# A nanobody against a Methylobacterium SWIM-type domain-containing protein

The target, a SWIM-type domain-containing protein from Methylobacterium, had this sequence: MSEIVFTVRSESDGAQYRLEASRTDRGIRFTCSCAAGLKGAHCQHRLALLLKDTRACVEVIDADVAALHQMAKGSHLMQAVEMMVQAQATVDEAQADLRRAKRVLATMLGG

The starting nanobody had this one: EVQLVESGGGVVQPGGSLRLSCVASRIDIDGLHMAWYRQTPGNQRDWLATIFASDSTSYADSVKGRFTVSRDNAKNTVYLQMNSLRPEDTALYYCRDYSTNYWGQGTLVTVSS

Here is the predicted structure of the unmutated complex.
């Protein structure tokens, strides 16, 4: 299977980084040449592409985005992305609950 | 640019049902994580339901058992089936694409007798 390559531009410093995705025996390897990616840490460049956000890409080829998502489908990597999305939804719900509680309290305090 | 267009809102009596649609353009929803939110005047948007790229779903406690999120990738559309509607469900309903953080214009649901 061929390797998929993306080039992204950082908003913070204008630098360009190379992202590479390929199949492995364990699923998918998806690397980024940014400082965080070289250290083996999470980086927003890879996450954005796994969420189909191509706004940082220097050149977008739709077939490459589709191939990345087909390669990632059902993988442990995509399961981790799903966990992150669910966690954000849970935070949103808790914040809404807190806002409702504060409005009830304000009503009681004002008499 | 990506556009999300909600429709299907309207006026319904308590206990009634509505089905909302969110049609996406300039982005393929296959493989996206899509969500529904609602907003009452003077409040921020509240999360209701998410349908993940895997087609698994998650719901806020306030709507579990009454609302069902689904998608039709061929029509590039996400749905919210709302059953057993209550006056407190009256709100402006939005769909959201988590990847680009785009929101639709909203569709109004009014539940009143």
């Amino acid at each position: 299977m061929s390797e998929i390559v993306f080039t992204v531009r950082s908003e913070s410093d204008g630098a360009q980084y190379r992202l590479e995705a390929s199949r492995t025996d364990r699923g998918i390897r998806f690397t980024c040449s940014c400082a965080a990616g070289l250290k083996g840490a999470h980086c927003q460049h890879r996450l954005a592409l796994l969420l189909k956000d191509t706004r940082a890409c220097v050149e977008v080829i739709d077939a490459d985005v589709a191939a990345l998502h087909q390669m990632a489908k059902g993988s442990h990597l995509m399961q981790a992305v799903e966990m992150m999305v669910q966690a954000q939804a849970t935070v949103d719900e808790a914040q809404a609950d807190l806002r409702r509680a504060k409005r009830v309290l304000a009503t009681m305090l004002g008499g | 640019e990506v556009q999300l267009v909600e429709s299907g809102g309207g006026v319904v009596q308590p206990g009634g049902s509505l089905r909302l649609s969110c049609v996406a353009s300039r982005i393929d929803i296959d493989g996206l994580h899509m969500a529904w939110y609602r907003q009452t005047p003077g409040n921020q948007r509240d999360w209701l339901a998410t349908i993940f790229a895997s087609d698994s779903t998650s719901y806020a406690d306030s709507v579990k058992g009454r609302f069902t999120v689904s998608r039709d990738n061929a029509k590039n559309t996400v749905y919210l089936q709302m059953n057993s509607l209550r006056p407190e469900d009256t709100a402006l309903y939005y769909c959201r694409d988590y990847s680009t953080n785009y929101w639709g214009q909203g569709t109004l649901v009014t539940v009143s007798s």

The site was mostly helical, running along target Met78 to Arg103, with Leu51 and the loop residues Lys52, Asp53 and Arg55 alongside. The nanobody met it with all three CDR loops and part of its framework. Numbering here is sequential along each chain, without an antibody scheme.

Every structure and outcome came from computer prediction, and none from experiment. Each variant was built on, and compared with, the best design so far, called the parent.

## Histidine 33 to phenylalanine, tyrosine 98 to tryptophan

This variant was predicted to bind more tightly and became the parent. In CDR1, His33 had rested against target Glu82 and Val85; phenylalanine also reached Leu51, Met78 and Val81. In CDR3, tryptophan kept tyrosine's contact with target Val85 and added Gln88. Covering more greasy surface probably outweighed framework Tyr37's lost hydrogen bond to target Asp92, though neither mutation was tried alone.

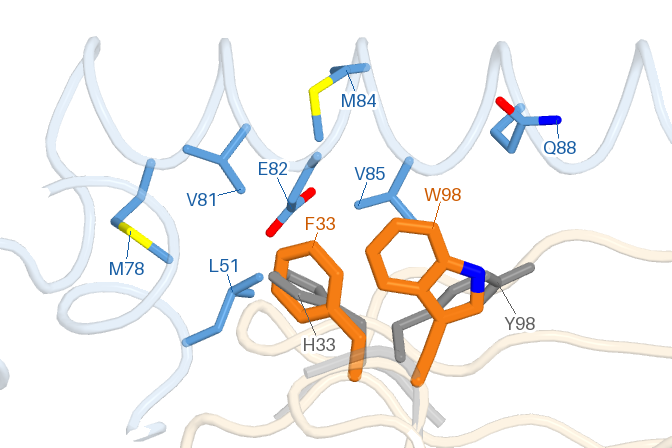
Histidine 33 to phenylalanine and tyrosine 98 to tryptophan (old side chains gray, new orange), with target residues in blue, including Leu51, Met78 and Val85. Throughout, dashed lines are the polar contacts of just the one model drawn; only those that persist from model to model count as bonds in the text.

## Aspartate 30 to asparagine, phenylalanine 52 to leucine

Predicted binding weakened. CDR1's residue 30 kept its backbone hydrogen bond to target Lys52, and in CDR2 leucine touched target Glu82, Val85 and Gln86, as phenylalanine had. Leucine may have covered them less fully, but the lost charge at 30 or Ser56's lost hydrogen bond to target Glu82 could also have mattered.

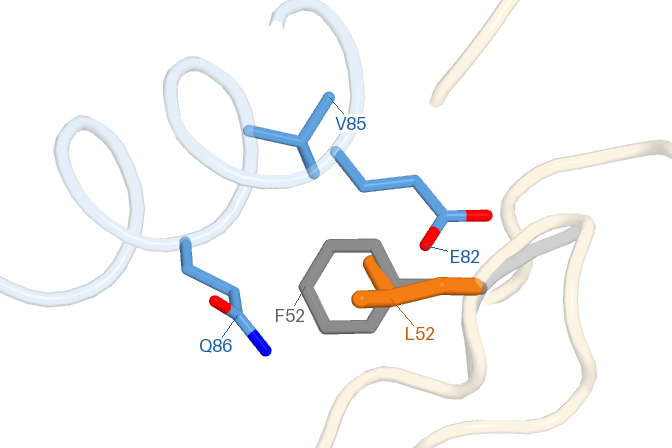
Phenylalanine 52 to leucine, with target Glu82, Val85 and Gln86.

## Aspartate 30 to glutamine, phenylalanine 52 to aspartate

This pair was predicted to bind far more weakly, and the nanobody could not be placed reliably. Aspartate would replace a ring against target Val85 with a negative charge near Glu82, a plausible but unisolated cause.

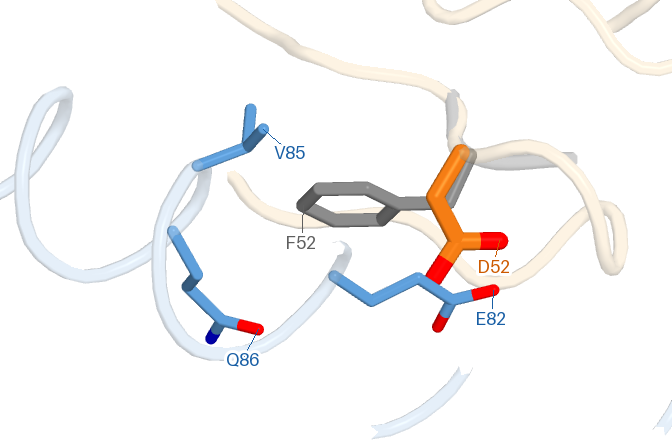
Phenylalanine 52 to aspartate, laid onto the parent's pose, with target Glu82, Val85 and Gln86.

## Serine 99 to glycine

The variant was predicted to bind far more tightly and became the parent. CDR3's serine had leaned on target Leu51, whereas glycine only grazed Leu51 and Asp53. Elsewhere, nanobody Ser58 gained a hydrogen bond to target Gln86. Glycine perhaps relieved crowding or allowed a better backbone turn.

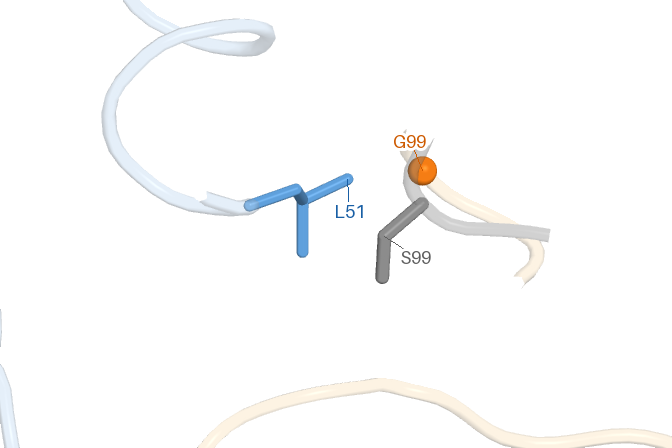
Serine 99 to glycine, with target Leu51.

## Serine 56 to glycine

Predicted binding was essentially unchanged, so the parent stayed. CDR2 lost the serine's hydrogen bond to target Glu82, while nanobody Trp98 gained contact with target Met84. The bond was apparently dispensable, or its loss was offset.

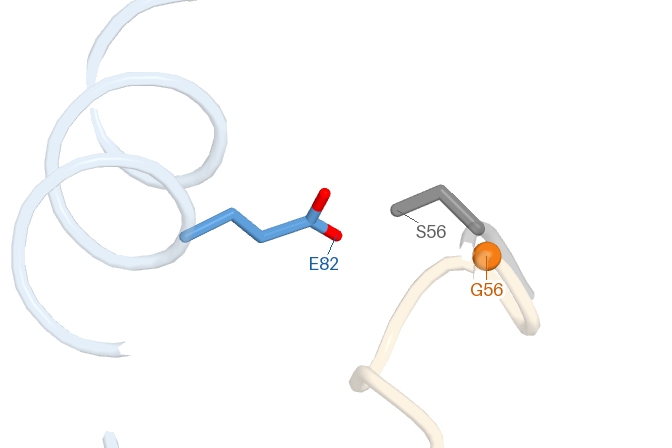
Serine 56 to glycine, with target Glu82.

## Phenylalanine 33 to methionine, glycine 99 to leucine

Together, these were predicted to bind much more weakly, with no dependable docking. Flexible methionine replaced the ring in the target's hydrophobic patch, and leucine added bulk beside target Leu51. Either could have been responsible.

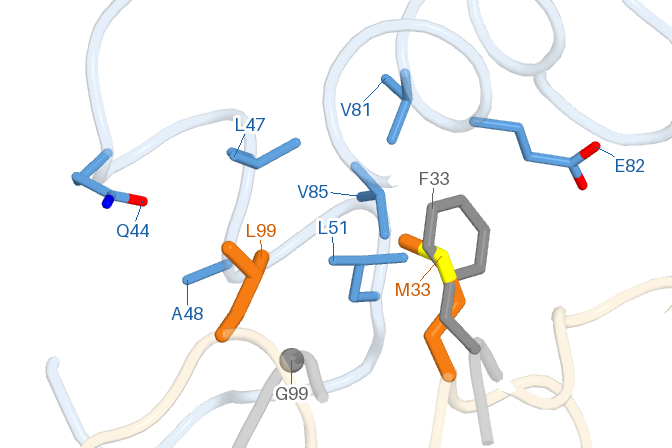
Phenylalanine 33 to methionine and glycine 99 to leucine, with target residues including Leu47, Ala48, Leu51 and Val85.

## Phenylalanine 33 to leucine, phenylalanine 52 to glycine

The prediction was for far weaker binding, and the arrangement of the complex was uncertain. Both rings had covered target Glu82 and Val85, so shrinking one and deleting the other probably hollowed out the interface's center.

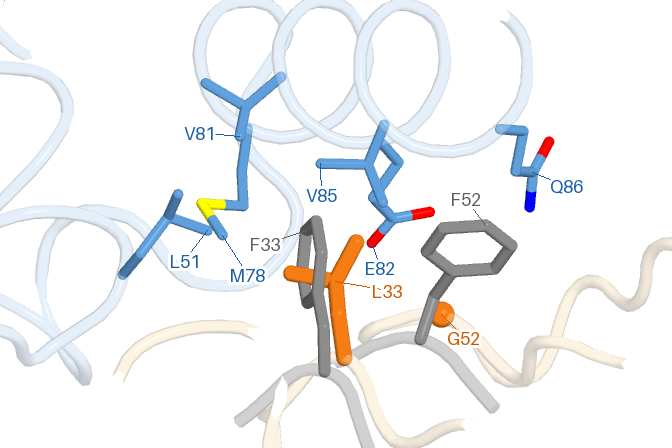
Phenylalanine 33 to leucine and phenylalanine 52 to glycine, with target residues including Leu51, Glu82 and Val85.

## Phenylalanine 33 to proline, glycine 99 to serine

This variant was predicted to bind more weakly. Proline kept target Leu51 and Val85 but lost Met78, Val81 and Glu82. Serine hydrogen-bonded to the target's Leu51 backbone, while nanobody Ser54 lost its bonds to target Glu82. Since serine 99 had already fared worse than glycine, proline's own cost remained unclear.

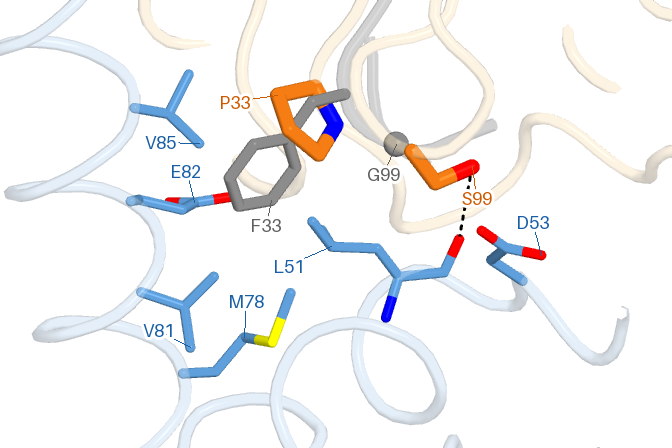
Phenylalanine 33 to proline and glycine 99 to serine, with target residues including Leu51, Met78 and Val85.

## Tryptophan 98 to methionine, threonine 100 to glutamine

These CDR3 mutations were predicted to bind about as tightly as the parent and were not kept. Methionine held target Val85, trading Leu51 for Gln88 and Ala89. Glutamine preserved threonine's contacts with target Asp53 and Arg55 and added a hydrogen bond to the Lys52 backbone. Framework contacts also shifted, so gains and losses may have cancelled.

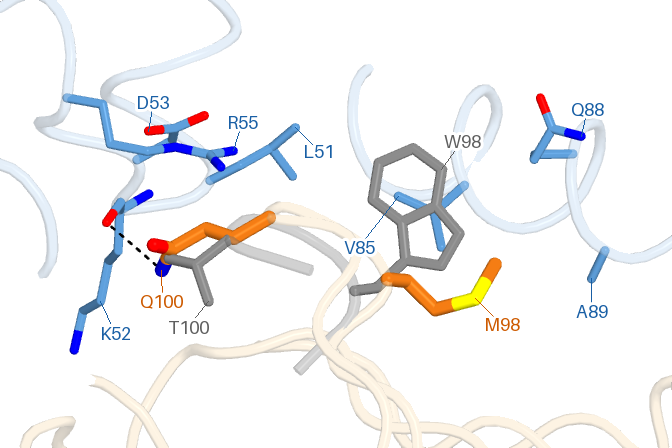
Tryptophan 98 to methionine and threonine 100 to glutamine, with target residues including Lys52, Arg55 and Val85.

## Glycine 31 to phenylalanine, phenylalanine 33 to tyrosine

Predicted binding fell sharply. CDR1's glycine had only brushed target His69; phenylalanine pressed against Lys52, His69 and Lys73, and nanobody Asp30 lost its backbone hydrogen bond to target Lys52. Tyrosine 33 lost target Met78. A displaced loop or a hydroxyl in a greasy patch could each explain the drop.

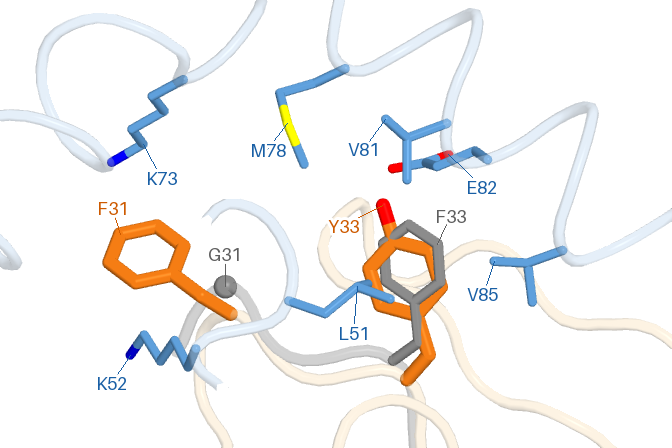
Glycine 31 to phenylalanine and phenylalanine 33 to tyrosine, with target residues including Lys52, Lys73 and Met78.

## Phenylalanine 52 to asparagine, tryptophan 98 to phenylalanine

The variant was predicted to bind far more weakly, and no trustworthy complex emerged. Both original side chains had lain against target Val85. Small, polar asparagine seemed the likelier culprit, although the smaller ring at 98 may have contributed.

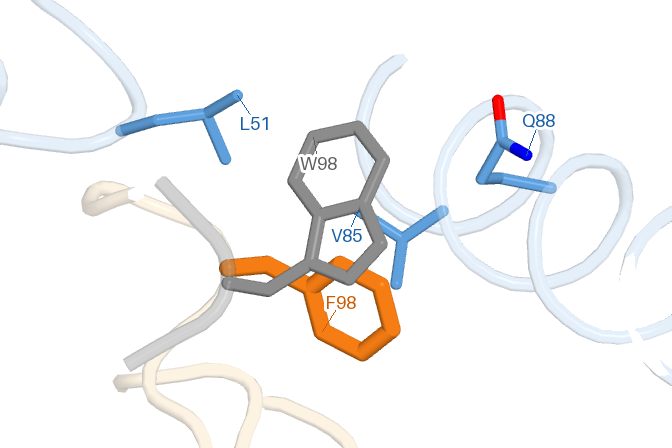
Tryptophan 98 to phenylalanine, with target Leu51, Val85 and Gln88.

## Glycine 31 to proline

Proline was predicted to weaken binding. It made fuller contact than glycine, against target Lys52 and His69, but nanobody Asp30 again lost its backbone bond to target Lys52. Both replacements at 31 thus suggested that glycine let CDR1 take the shape that bond needed.

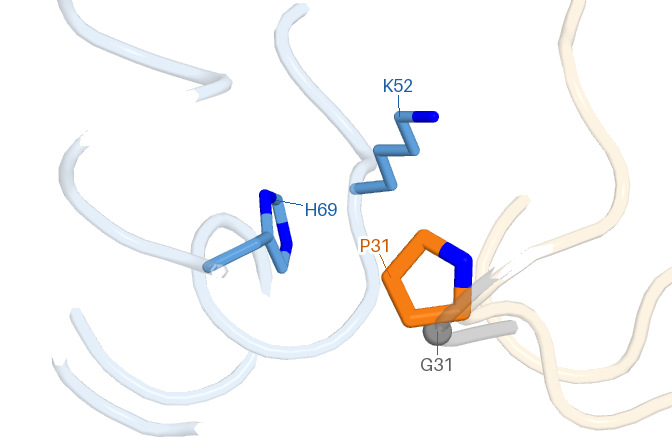
Glycine 31 to proline, with target Lys52 and His69.

## Serine 58 to asparagine

This mutation made no appreciable difference to predicted binding and was set aside. Serine's hydrogen bond to target Gln86 gave way to glancing contact with Gln86 and Ala89. That bond therefore seemed unlikely to explain the earlier gain from glycine 99.

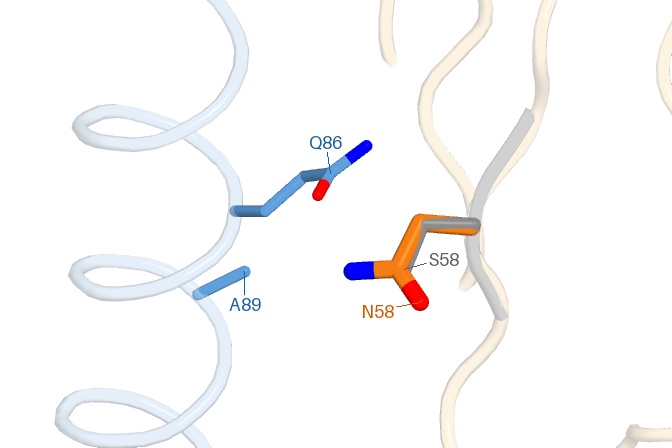
Serine 58 to asparagine, with target Gln86 and Ala89.

## Phenylalanine 52 to isoleucine

This single mutation was predicted to bind far more weakly. Isoleucine retained target Glu82 and Gln86 but lost Val85. Hydrophobicity alone was apparently insufficient; the ring's reach and flat shape probably mattered.

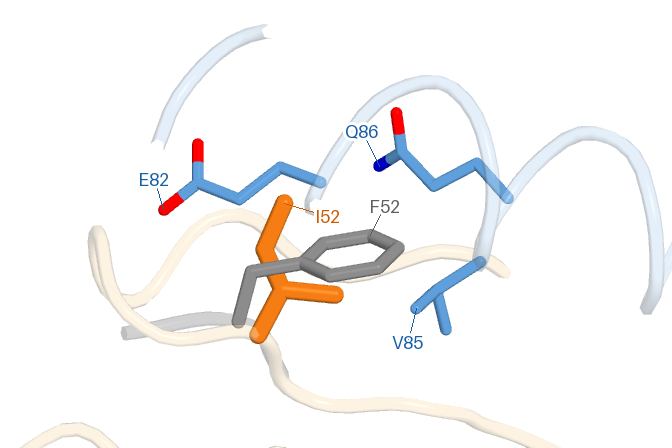
Phenylalanine 52 to isoleucine, with target Glu82, Val85 and Gln86.

## Phenylalanine 52 to glutamine, glycine 99 to histidine

Much weaker binding was predicted, with no reliable placement on the target. Glutamine put a polar group where the ring had met target Val85, and histidine may have crowded target Leu51. Their effects could not be separated.

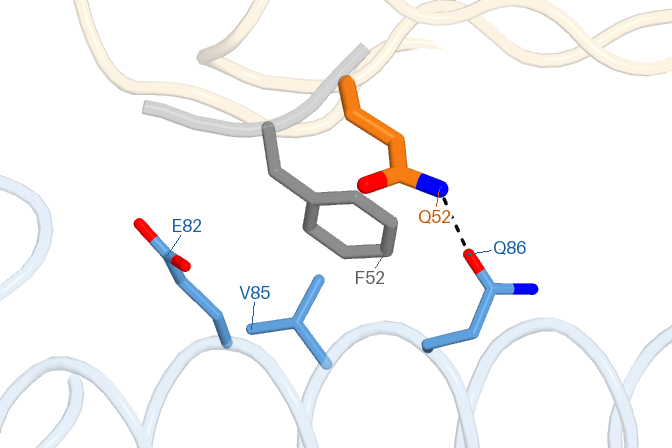
Phenylalanine 52 to glutamine, with target Glu82, Val85 and Gln86.

## Isoleucine 29 to valine, serine 56 to glycine

The variant was predicted to bind more tightly and became the parent. Neither residue at CDR1 position 29 touched the target consistently. Glycine 56 again gave up the bond to target Glu82, and nanobody Trp98 again reached target Met84. Because glycine 56 alone had been neutral, valine presumably helped, by itself or in combination, though the contacts did not show how.

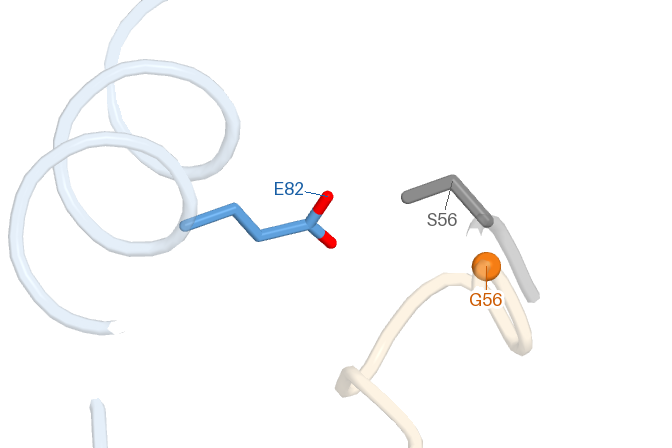
Serine 56 to glycine, with target Glu82.

## The resulting design

That variant was the best overall, predicted to bind far more tightly than the start, with a confidently modelled interface. It carried Val29, Phe33, Gly56, Trp98 and Gly99.

Its sequence was: EVQLVESGGGVVQPGGSLRLSCVASRIDVDGLFMAWYRQTPGNQRDWLATIFASDGTSYADSVKGRFTVSRDNAKNTVYLQMNSLRPEDTALYYCRDWGTNYWGQGTLVTVSS

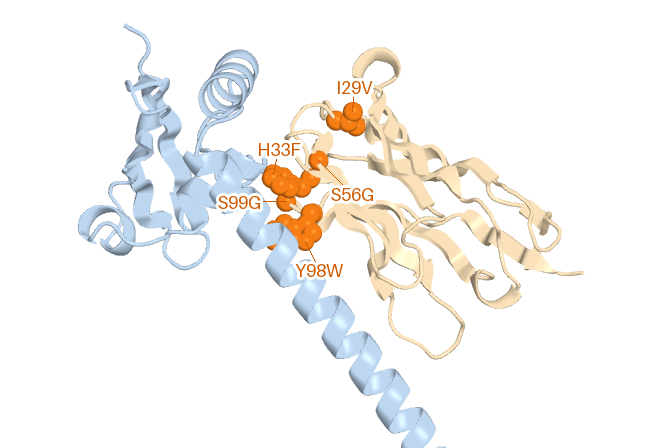
The final complex, target pale blue and nanobody pale orange, with side chains that differ from the start as orange spheres.

## What this target wants from a binder

The predictions favored large hydrophobic side chains around target Val85. Nanobody Phe33 spanned the patch formed with Leu51, Met78 and Val81, while Phe52 covered Glu82, Val85 and Gln86. Trp98 reached target Leu51, Met84, Val85 and Gln88, though methionine was tolerated there alongside glutamine 100. Glycine was favored at nanobody positions 31 and 99.

Polar contacts surrounded this core, although their individual worth went untested. The backbones of nanobody Asp30 and Thr100 bonded to target Lys52 and Arg55, Ser54 bonded to target Glu82, and framework Asp46 paired with target Arg99 and Arg100. The hydrogen bonds from nanobody serines 56 and 58 appeared expendable.

The predictions argued against smaller or polar residues at 52, and against adding side chains at 31 or 99, even ones that made more contact. Every replacement of Phe33 also fared worse, though always in company with another mutation.